Side-chain changes in a minibinder against a polymerase nucleotidyl transferase domain-containing protein

The target is a polymerase nucleotidyl transferase domain-containing protein from Burkholderiales.

Target sequence: MHASLARRLPEIAALCKQYGVAHLELFGSATTPDFQPTTSDYDFLVELDAQAPGSRARRWTELADALESLLGRPVDLVNPRYIRNPYFLEAVNRSRTVVYDRQASQAAG

Starting binder sequence: PPEIPDPELGADALREVLELLGIDADLYEVDRFMRDGANFVFVFRAKESKEPYRLTAPIAATDQ

The predicted pose of the binder on its target:
């Protein structure tokens, strides 16, 4: 995980709590040595908490905007349940790294 | 406009918008769910007739 992202983990966790995220993972170029903080996009797998208040569609889009504002780069959010391409799914599974988990966050606190 | 590839989010968002307009959302199914700036854009169809429709709604309208 690049230091540019690691320094932001407390702020990312605060956004996850705000928007009712159950699980957030990083995947793609940001997990690799080829990542370029000034030109690369961030890719996240997102699972929203179905029991949290508010429209899921609005929470999804506002989370994406908030992460873009925080990280200063375009952010792509993906629901892993709807990945259909098996080659893409395999690549995602090899690189995916946990950034936030609601249950782990609650246990630590 | 960029597509949001999550059929459940699209169906939920369309239902929230159609119900605000007094339209029975169970009569319709979403085909495409997109974001254009501060708006959601839906391409959807009537289940019985298959007639296609397009609707643009503010994202803020989906928070009931």
């Amino acid at each position: 995980m690049h230091a540019s992202l690691a320094r932001r983990l407390p702020e990312i966790a605060a956004l996850c709590k705000q928007y009712g995220v159950a699980h957030l993972e990083l995947f793609g170029s940001a997990t690799t040595p080829d990542f370029q903080p000034t030109t690369s996009d961030y890719d996240f797998l997102v699972e929203l908490d179905a029991q949290a208040p508010g429209s899921r569609a609005r929470r999804w889009t506002e989370l994406a905007d908030a992460l873009e504002s925080l990280l200063g780069r375009p952010v792509d959010l993906v629901n892993p349940r709807y990945i259909r391409n098996p080659y893409f799914l395999e690549a995602v599974n090899r690189s995916r790294t946990v950034v936030y988990d609601r249950q782990a966050s609650q246990a630590a606190g | 406009p960029p597509e949001i590839p999550d059929p459940e989010l699209g169906a939920d968002a369309l239902r929230e918008v159609l119900e605000l307009l007094g339209i029975d959302a169970d009569l319709y199914e979403v085909d495409r769910f997109m974001r254009d700036g501060a708006n959601f854009v839906f391409v959807f169809r009537a289940k019985e007739s298959k007639e296609p429709y397009r609707l643009t709604a503010p994202i803020a309208a989906t928070d009931q």

Every structure and outcome described here is a computed prediction rather than a measurement.

The first mutant carries E8Y, in the binder's first helix, and ranks far worse than the starting design. Glu8 forms a salt bridge with the target's Arg81 and lies against the target's Tyr82, to which it also hydrogen bonds. With tyrosine in its place, the binder has no reliably predicted position on the target. Tyrosine can hydrogen bond, but it is bulky and uncharged, so it probably cannot stand in for a carboxylate beside an arginine. The starting design remains the running best.

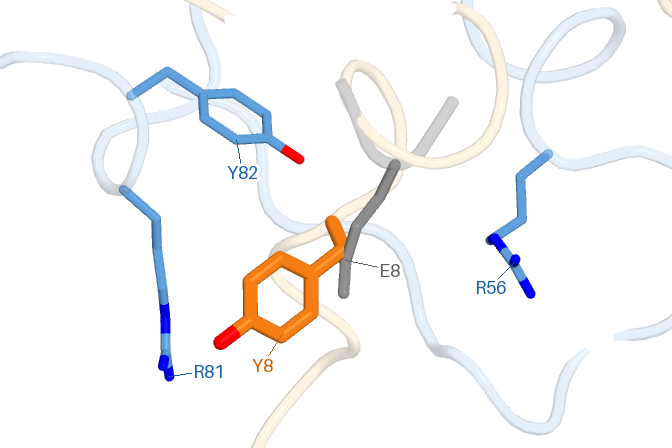
E8Y beside the target's Arg56, Arg81 and Tyr82, with the old side chain in gray, the new one in orange and target residues in blue. Dashes in these pictures mark polar contacts in a single prediction; only those that persist from model to model count as bonds in the text.

The change A13W, further along the same helix, brings a large predicted loss and is not kept. Ala13 only grazes the target's Ala57, and the tryptophan mutant cannot be placed with confidence. A light contact need not mean that there is room to fill. The helix may pass too close to the target here to admit an indole ring.

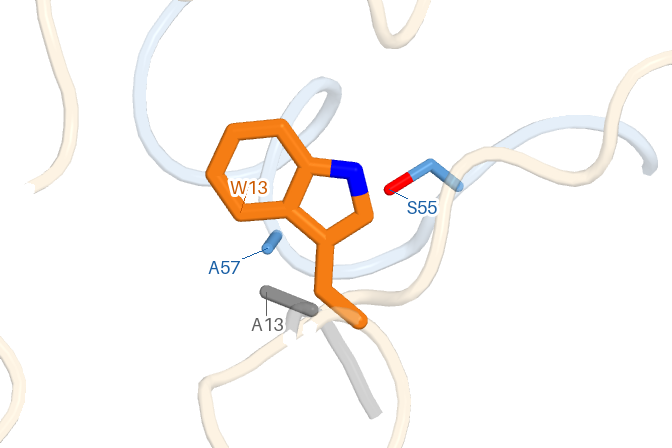
A13W laid onto the starting design's pose, near the target's Ser55 and Ala57.

With L9F, also in the first helix, the design ranks far worse than the running best. Leu9 rests against the target's Arg56 and Trp60, whereas the phenylalanine mutant yields no dependable model of the complex. Both side chains are hydrophobic, so shape is the likelier difficulty: a broad, flat ring may not fit where the branched leucine does. Leu9 stays.

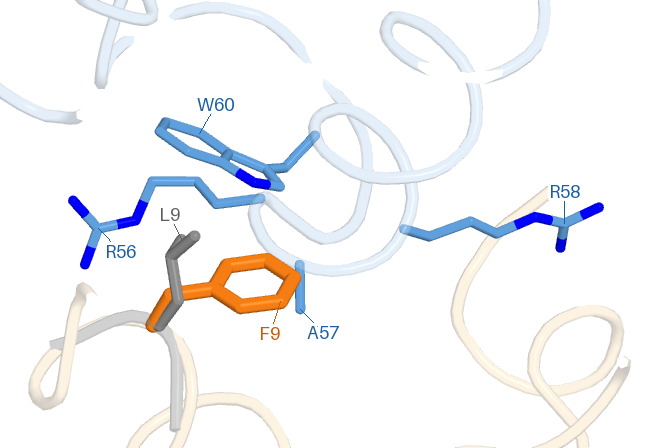
L9F overlaid on the starting pose, with the target's Arg56, Ala57, Arg58 and Trp60.

R35E reverses a charge on the binder's first strand, and the result is a large predicted loss. Arg35 lies along the target's Thr61 and makes a salt bridge with the target's Asp65. The mutant's placement is uncertain, but in the original arrangement glutamate would face an aspartate, presumably turning attraction into repulsion. The change is dropped.

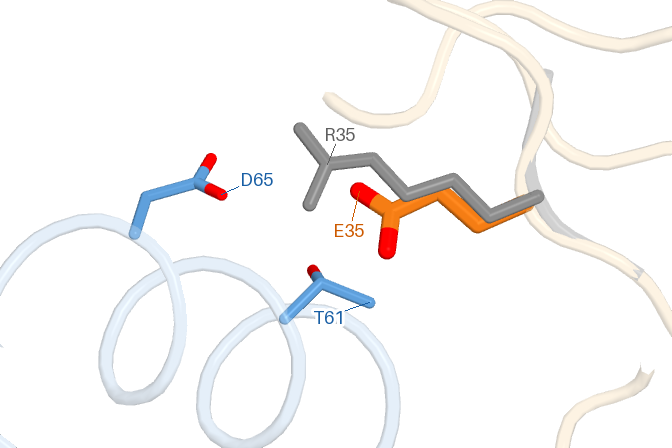
R35E superimposed on the starting pose, beside the target's Thr61 and Asp65.

Back in the first helix, the E8S mutant ranks worse than the running best and is set aside. Serine is uncharged and probably too short to reproduce the contacts of Glu8 with the target's Arg81 and Tyr82, and no clear binding arrangement emerges. The predicted loss is milder than with tyrosine. Since a small and a large hydroxyl-bearing residue both fall short, the charge and reach of glutamate appear to matter.

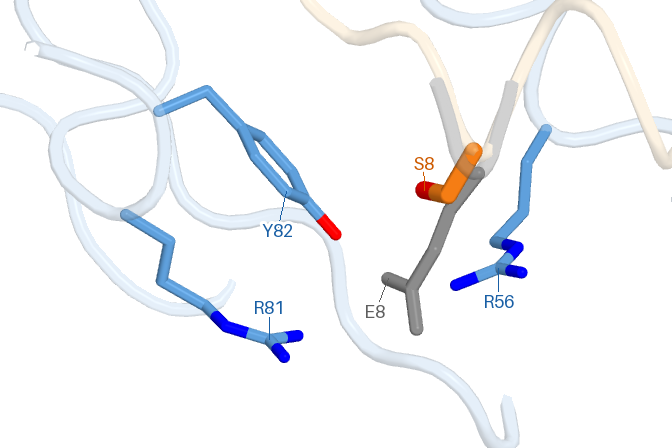
E8S laid onto the starting pose, with the target's Arg56, Arg81 and Tyr82.

A large predicted loss follows from D6I, in the loop leading into the first helix. Asp6 hydrogen bonds to the target's Asn79 and sits against the target's Tyr82. With isoleucine, the prediction does not settle on a trustworthy complex. A hydrocarbon side chain cannot make that hydrogen bond, and its branching may also disturb the entry into the helix, a place where aspartate is often favorable. The starting design is still the running best.

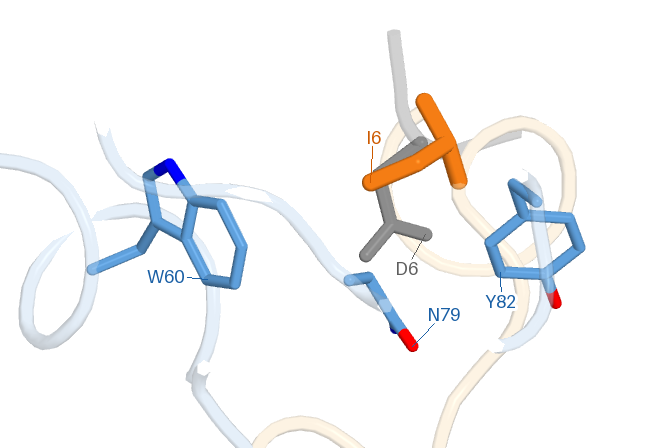
D6I overlaid on the starting pose, near the target's Trp60, Asn79 and Tyr82.

D63P, in the loop at the binder's C-terminus, gives a large predicted gain. Asp63 only brushes the target's Gly54, Ser55 and Arg58, while Pro63 makes a backbone-to-backbone hydrogen bond with that serine. Its neighbors in the binder also engage: Thr62 gains a backbone hydrogen bond to the target's Arg58, and Gln64 settles against the same arginine. The proline ring restricts backbone rotation, so it plausibly holds the tail in a shape that suits this surface. The D63P mutant becomes the running best.

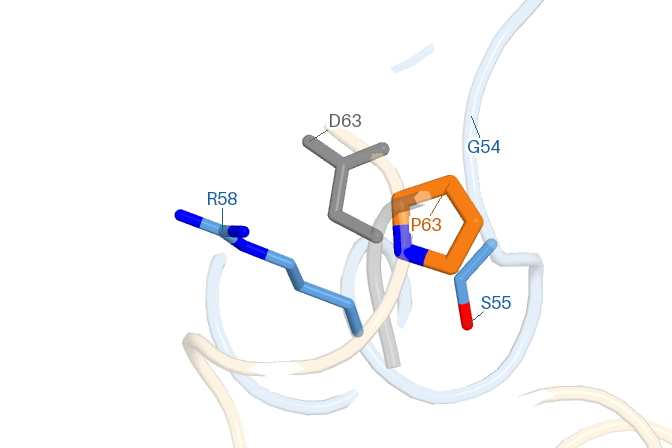
D63P with the target's Gly54, Ser55 and Arg58.

Made on this new background, F40N in the binder's second strand ranks far worse. Phe40 covers Ala57 and Thr61 on a target helix, whose methyl groups offer a small nonpolar patch. The asparagine mutant has no credible docked position. A shorter, polar amide is probably a poor cover for that patch, and Phe40 is retained.

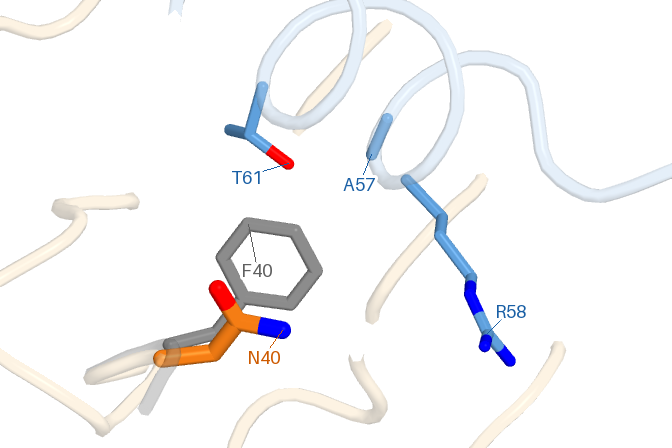
F40N laid onto the pose of the running best, with the target's Ala57, Arg58 and Thr61.

The change D12E, in the first helix, leaves the ranking about the same. Asp12 forms a salt bridge with the target's Arg56. Glu12 preserves it and, being longer by a methylene group, also leans against the arginine. Either acid seems able to supply the charge pairing, and the added contact brings no evident benefit. The running best keeps Asp12.

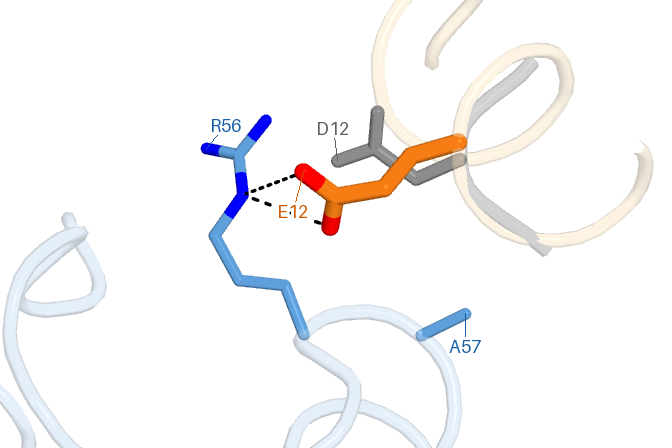
D12E next to the target's Arg56 and Ala57.

P63A, in the C-terminal loop, produces a large predicted loss. Ala63 makes the same backbone-to-backbone hydrogen bond with the target's Ser55 as Pro63, so the contacts do not explain the result. One reasonable inference is that proline contributes through its stiffness, since alanine can adopt a similar conformation without being confined to it. Pro63 stays.

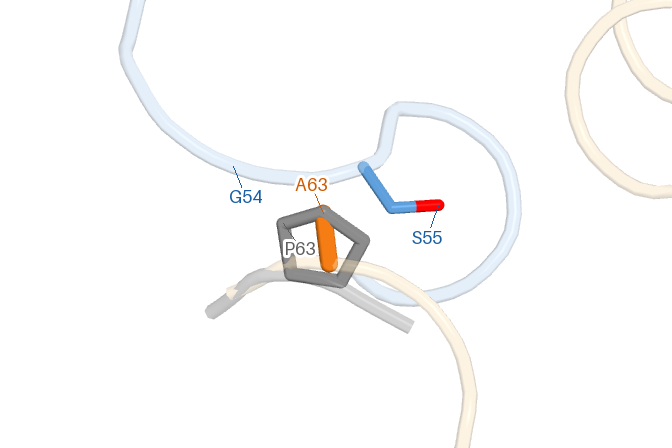
P63A beside the target's Gly54 and Ser55.

The L9A mutant shortens a side chain in the first helix and ranks far worse than the running best. A methyl group is unlikely to span the distance that Leu9 covers to reach the target's Arg56 and Trp60, and the modelled complex becomes unreliable. Taken with the phenylalanine mutant, this suggests a site that needs hydrophobic bulk of a particular size and shape. The change is discarded.

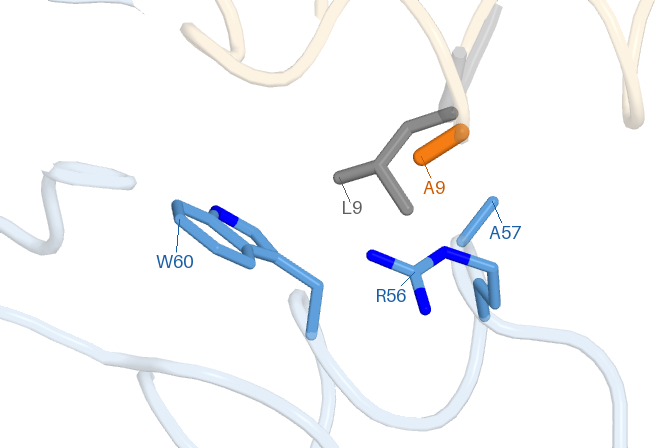
L9A with the target's Arg56, Ala57 and Trp60.

With P63W in the C-terminal loop, the design suffers a large predicted loss. Trp63 lies against the target's Ser55 and Arg58 but lacks the backbone hydrogen bond of Pro63. The target's Arg58 also loses its packing with the binder's Ile59 and its backbone hydrogen bonds with the binder's Ala60 and Thr62. The indole seems to make its own contacts at the expense of the surrounding loop. Proline is retained, and its lead over aspartate, alanine and tryptophan fits a role in shaping the backbone.

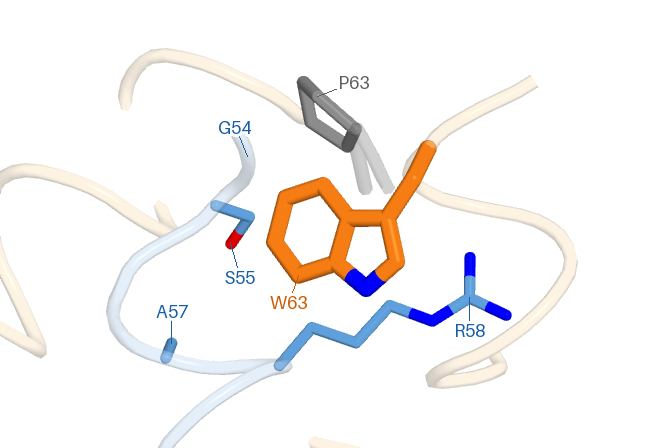
P63W among the target's Gly54, Ser55, Ala57 and Arg58.

I59D, earlier in the same loop, ranks far worse and is not carried forward. Ile59 presses against the target's Arg58, and with aspartate there the binder's position is left in doubt. An acid near an arginine might seem attractive, but a salt bridge requires suitable geometry. Arginine also has a hydrocarbon stem and a flat face, which isoleucine may be better suited to cover.

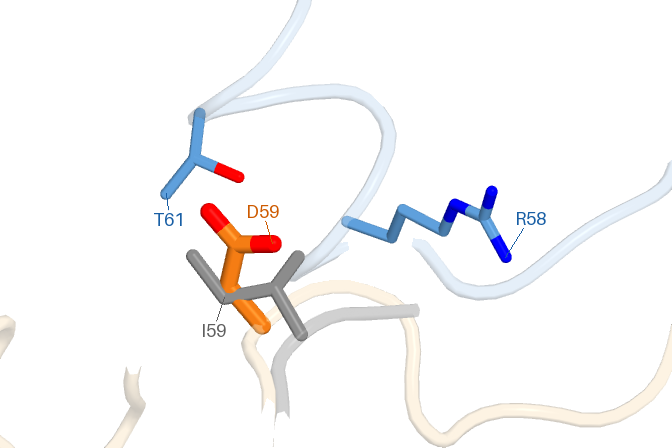
I59D superimposed on the pose of the running best, near the target's Arg58 and Thr61.

At the binder's C-terminal residue, Q64S makes no appreciable difference to the ranking. Gln64 rests on the target's Arg58, while the smaller Ser64 only skims the target's Pro53, Gly54 and Arg58. The glutamine contact therefore appears to contribute little, as is common at a mobile chain end. The running best is unchanged.

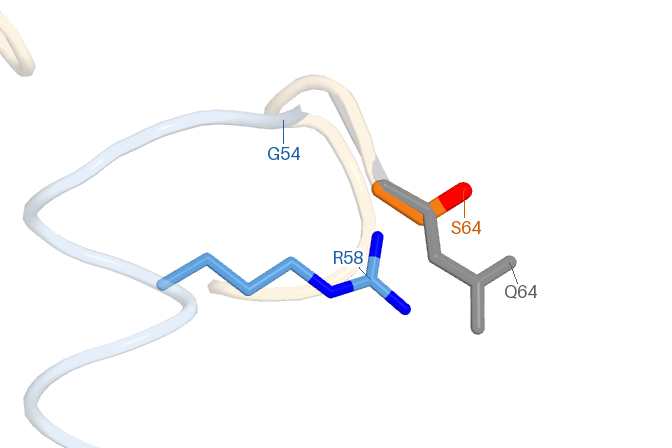
Q64S with the target's Gly54 and Arg58.

The change R35L, on the first strand, leads to a large predicted loss. Leucine might imitate the way Arg35 lies along the target's Thr61, but it cannot form the salt bridge with the target's Asp65, and no convincing complex is predicted. Because a neutral replacement fares badly as well as an acidic one, repulsion alone cannot account for both results. The long, positively charged side chain itself seems to be needed, and Arg35 is kept.

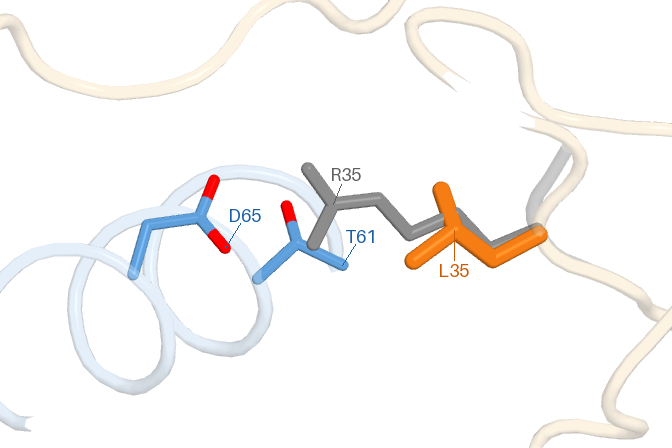
R35L overlaid on the pose of the running best, beside the target's Thr61 and Asp65.

L9F, now made in the first helix of the design carrying Pro63, again ranks far worse. In place of a complex with Leu9 against the target's Arg56 and Trp60, the prediction offers only an uncertain arrangement. The altered tail evidently does not compensate for what is probably a poor fit of the ring, and the position remains leucine.

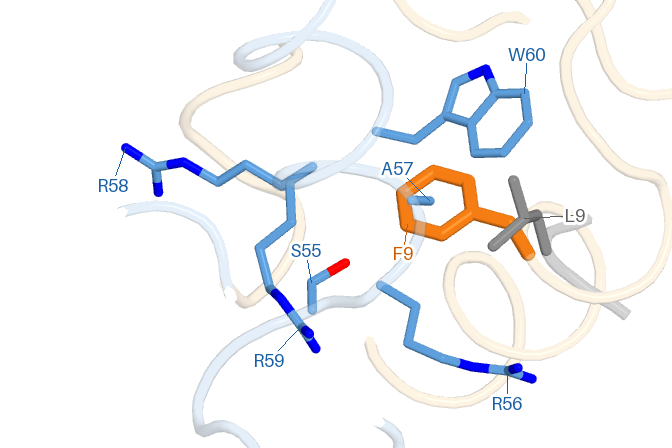
L9F laid onto the pose of the running best, with the target's Ser55, Arg56, Ala57, Arg58, Arg59 and Trp60.

The T62L mutant, altered in the C-terminal loop, ranks better than the running best. Leu62 keeps the backbone hydrogen bond that Thr62 makes to the target's Arg58 and adds packing against the target's Ser55 and Arg58. Elsewhere, the binder's Phe33 loses its contact with the target's Ala57. The longer nonpolar side chain probably covers enough extra surface to outweigh that loss, and the change is kept.

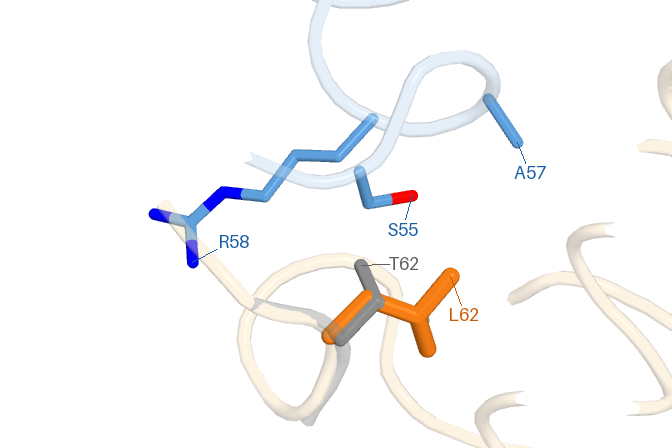
T62L with the target's Ser55, Ala57 and Arg58.

The best design overall combines D63P and T62L. It ranks far better than the starting design, and its interface is predicted with confidence.

Final binder sequence: PPEIPDPELGADALREVLELLGIDADLYEVDRFMRDGANFVFVFRAKESKEPYRLTAPIAALPQ

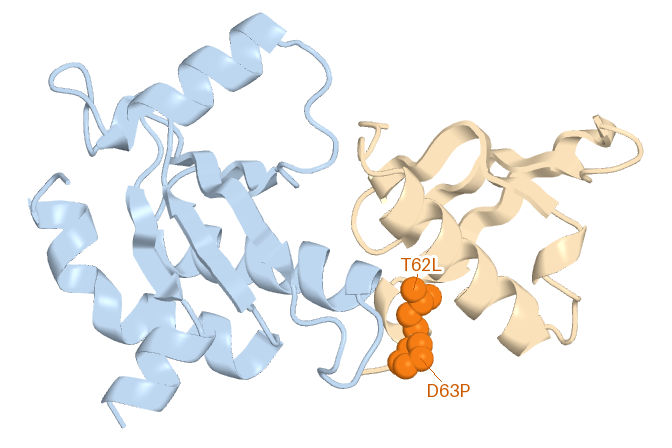
The whole final complex, with the target in pale blue, the binder in pale orange and the side chains changed by T62L and D63P as orange spheres.

Around the binder's first helix, the predictions favor acidic residues flanking a closely fitted leucine. Asp6 hydrogen bonds to the target's Asn79 and joins Pro7 and Glu8 against the target's Tyr82. Glutamate is preferred to serine or tyrosine at position 8, although its salt bridge with the target's Arg81 is absent from the final model. Leu9 fits against the target's Arg56, Ala57 and Trp60, and either acid at position 12 pairs with that arginine. The binder's Glu16 hydrogen bonds to the target's Ser55, but like Pro7 it is not tested by any mutant.

On the binder's strands, the predictions favor a long, positive side chain at position 35, facing the target's Asp65, and a large nonpolar one at position 40, over the target's Ala57 and Thr61. In the tail, they favor nonpolar Ile59 and Leu62 against the target's Arg58, followed by a proline at position 63 that probably steadies the backbone hydrogen bonds to the target's Ser55 and Arg58. Position 64 accepts glutamine or serine. The changes they disfavor are removing the charge at binder positions 6, 8 or 35, making Leu9 much smaller or aromatic, putting polar residues at 40 or 59, placing tryptophan at 13, and giving up the proline at 63.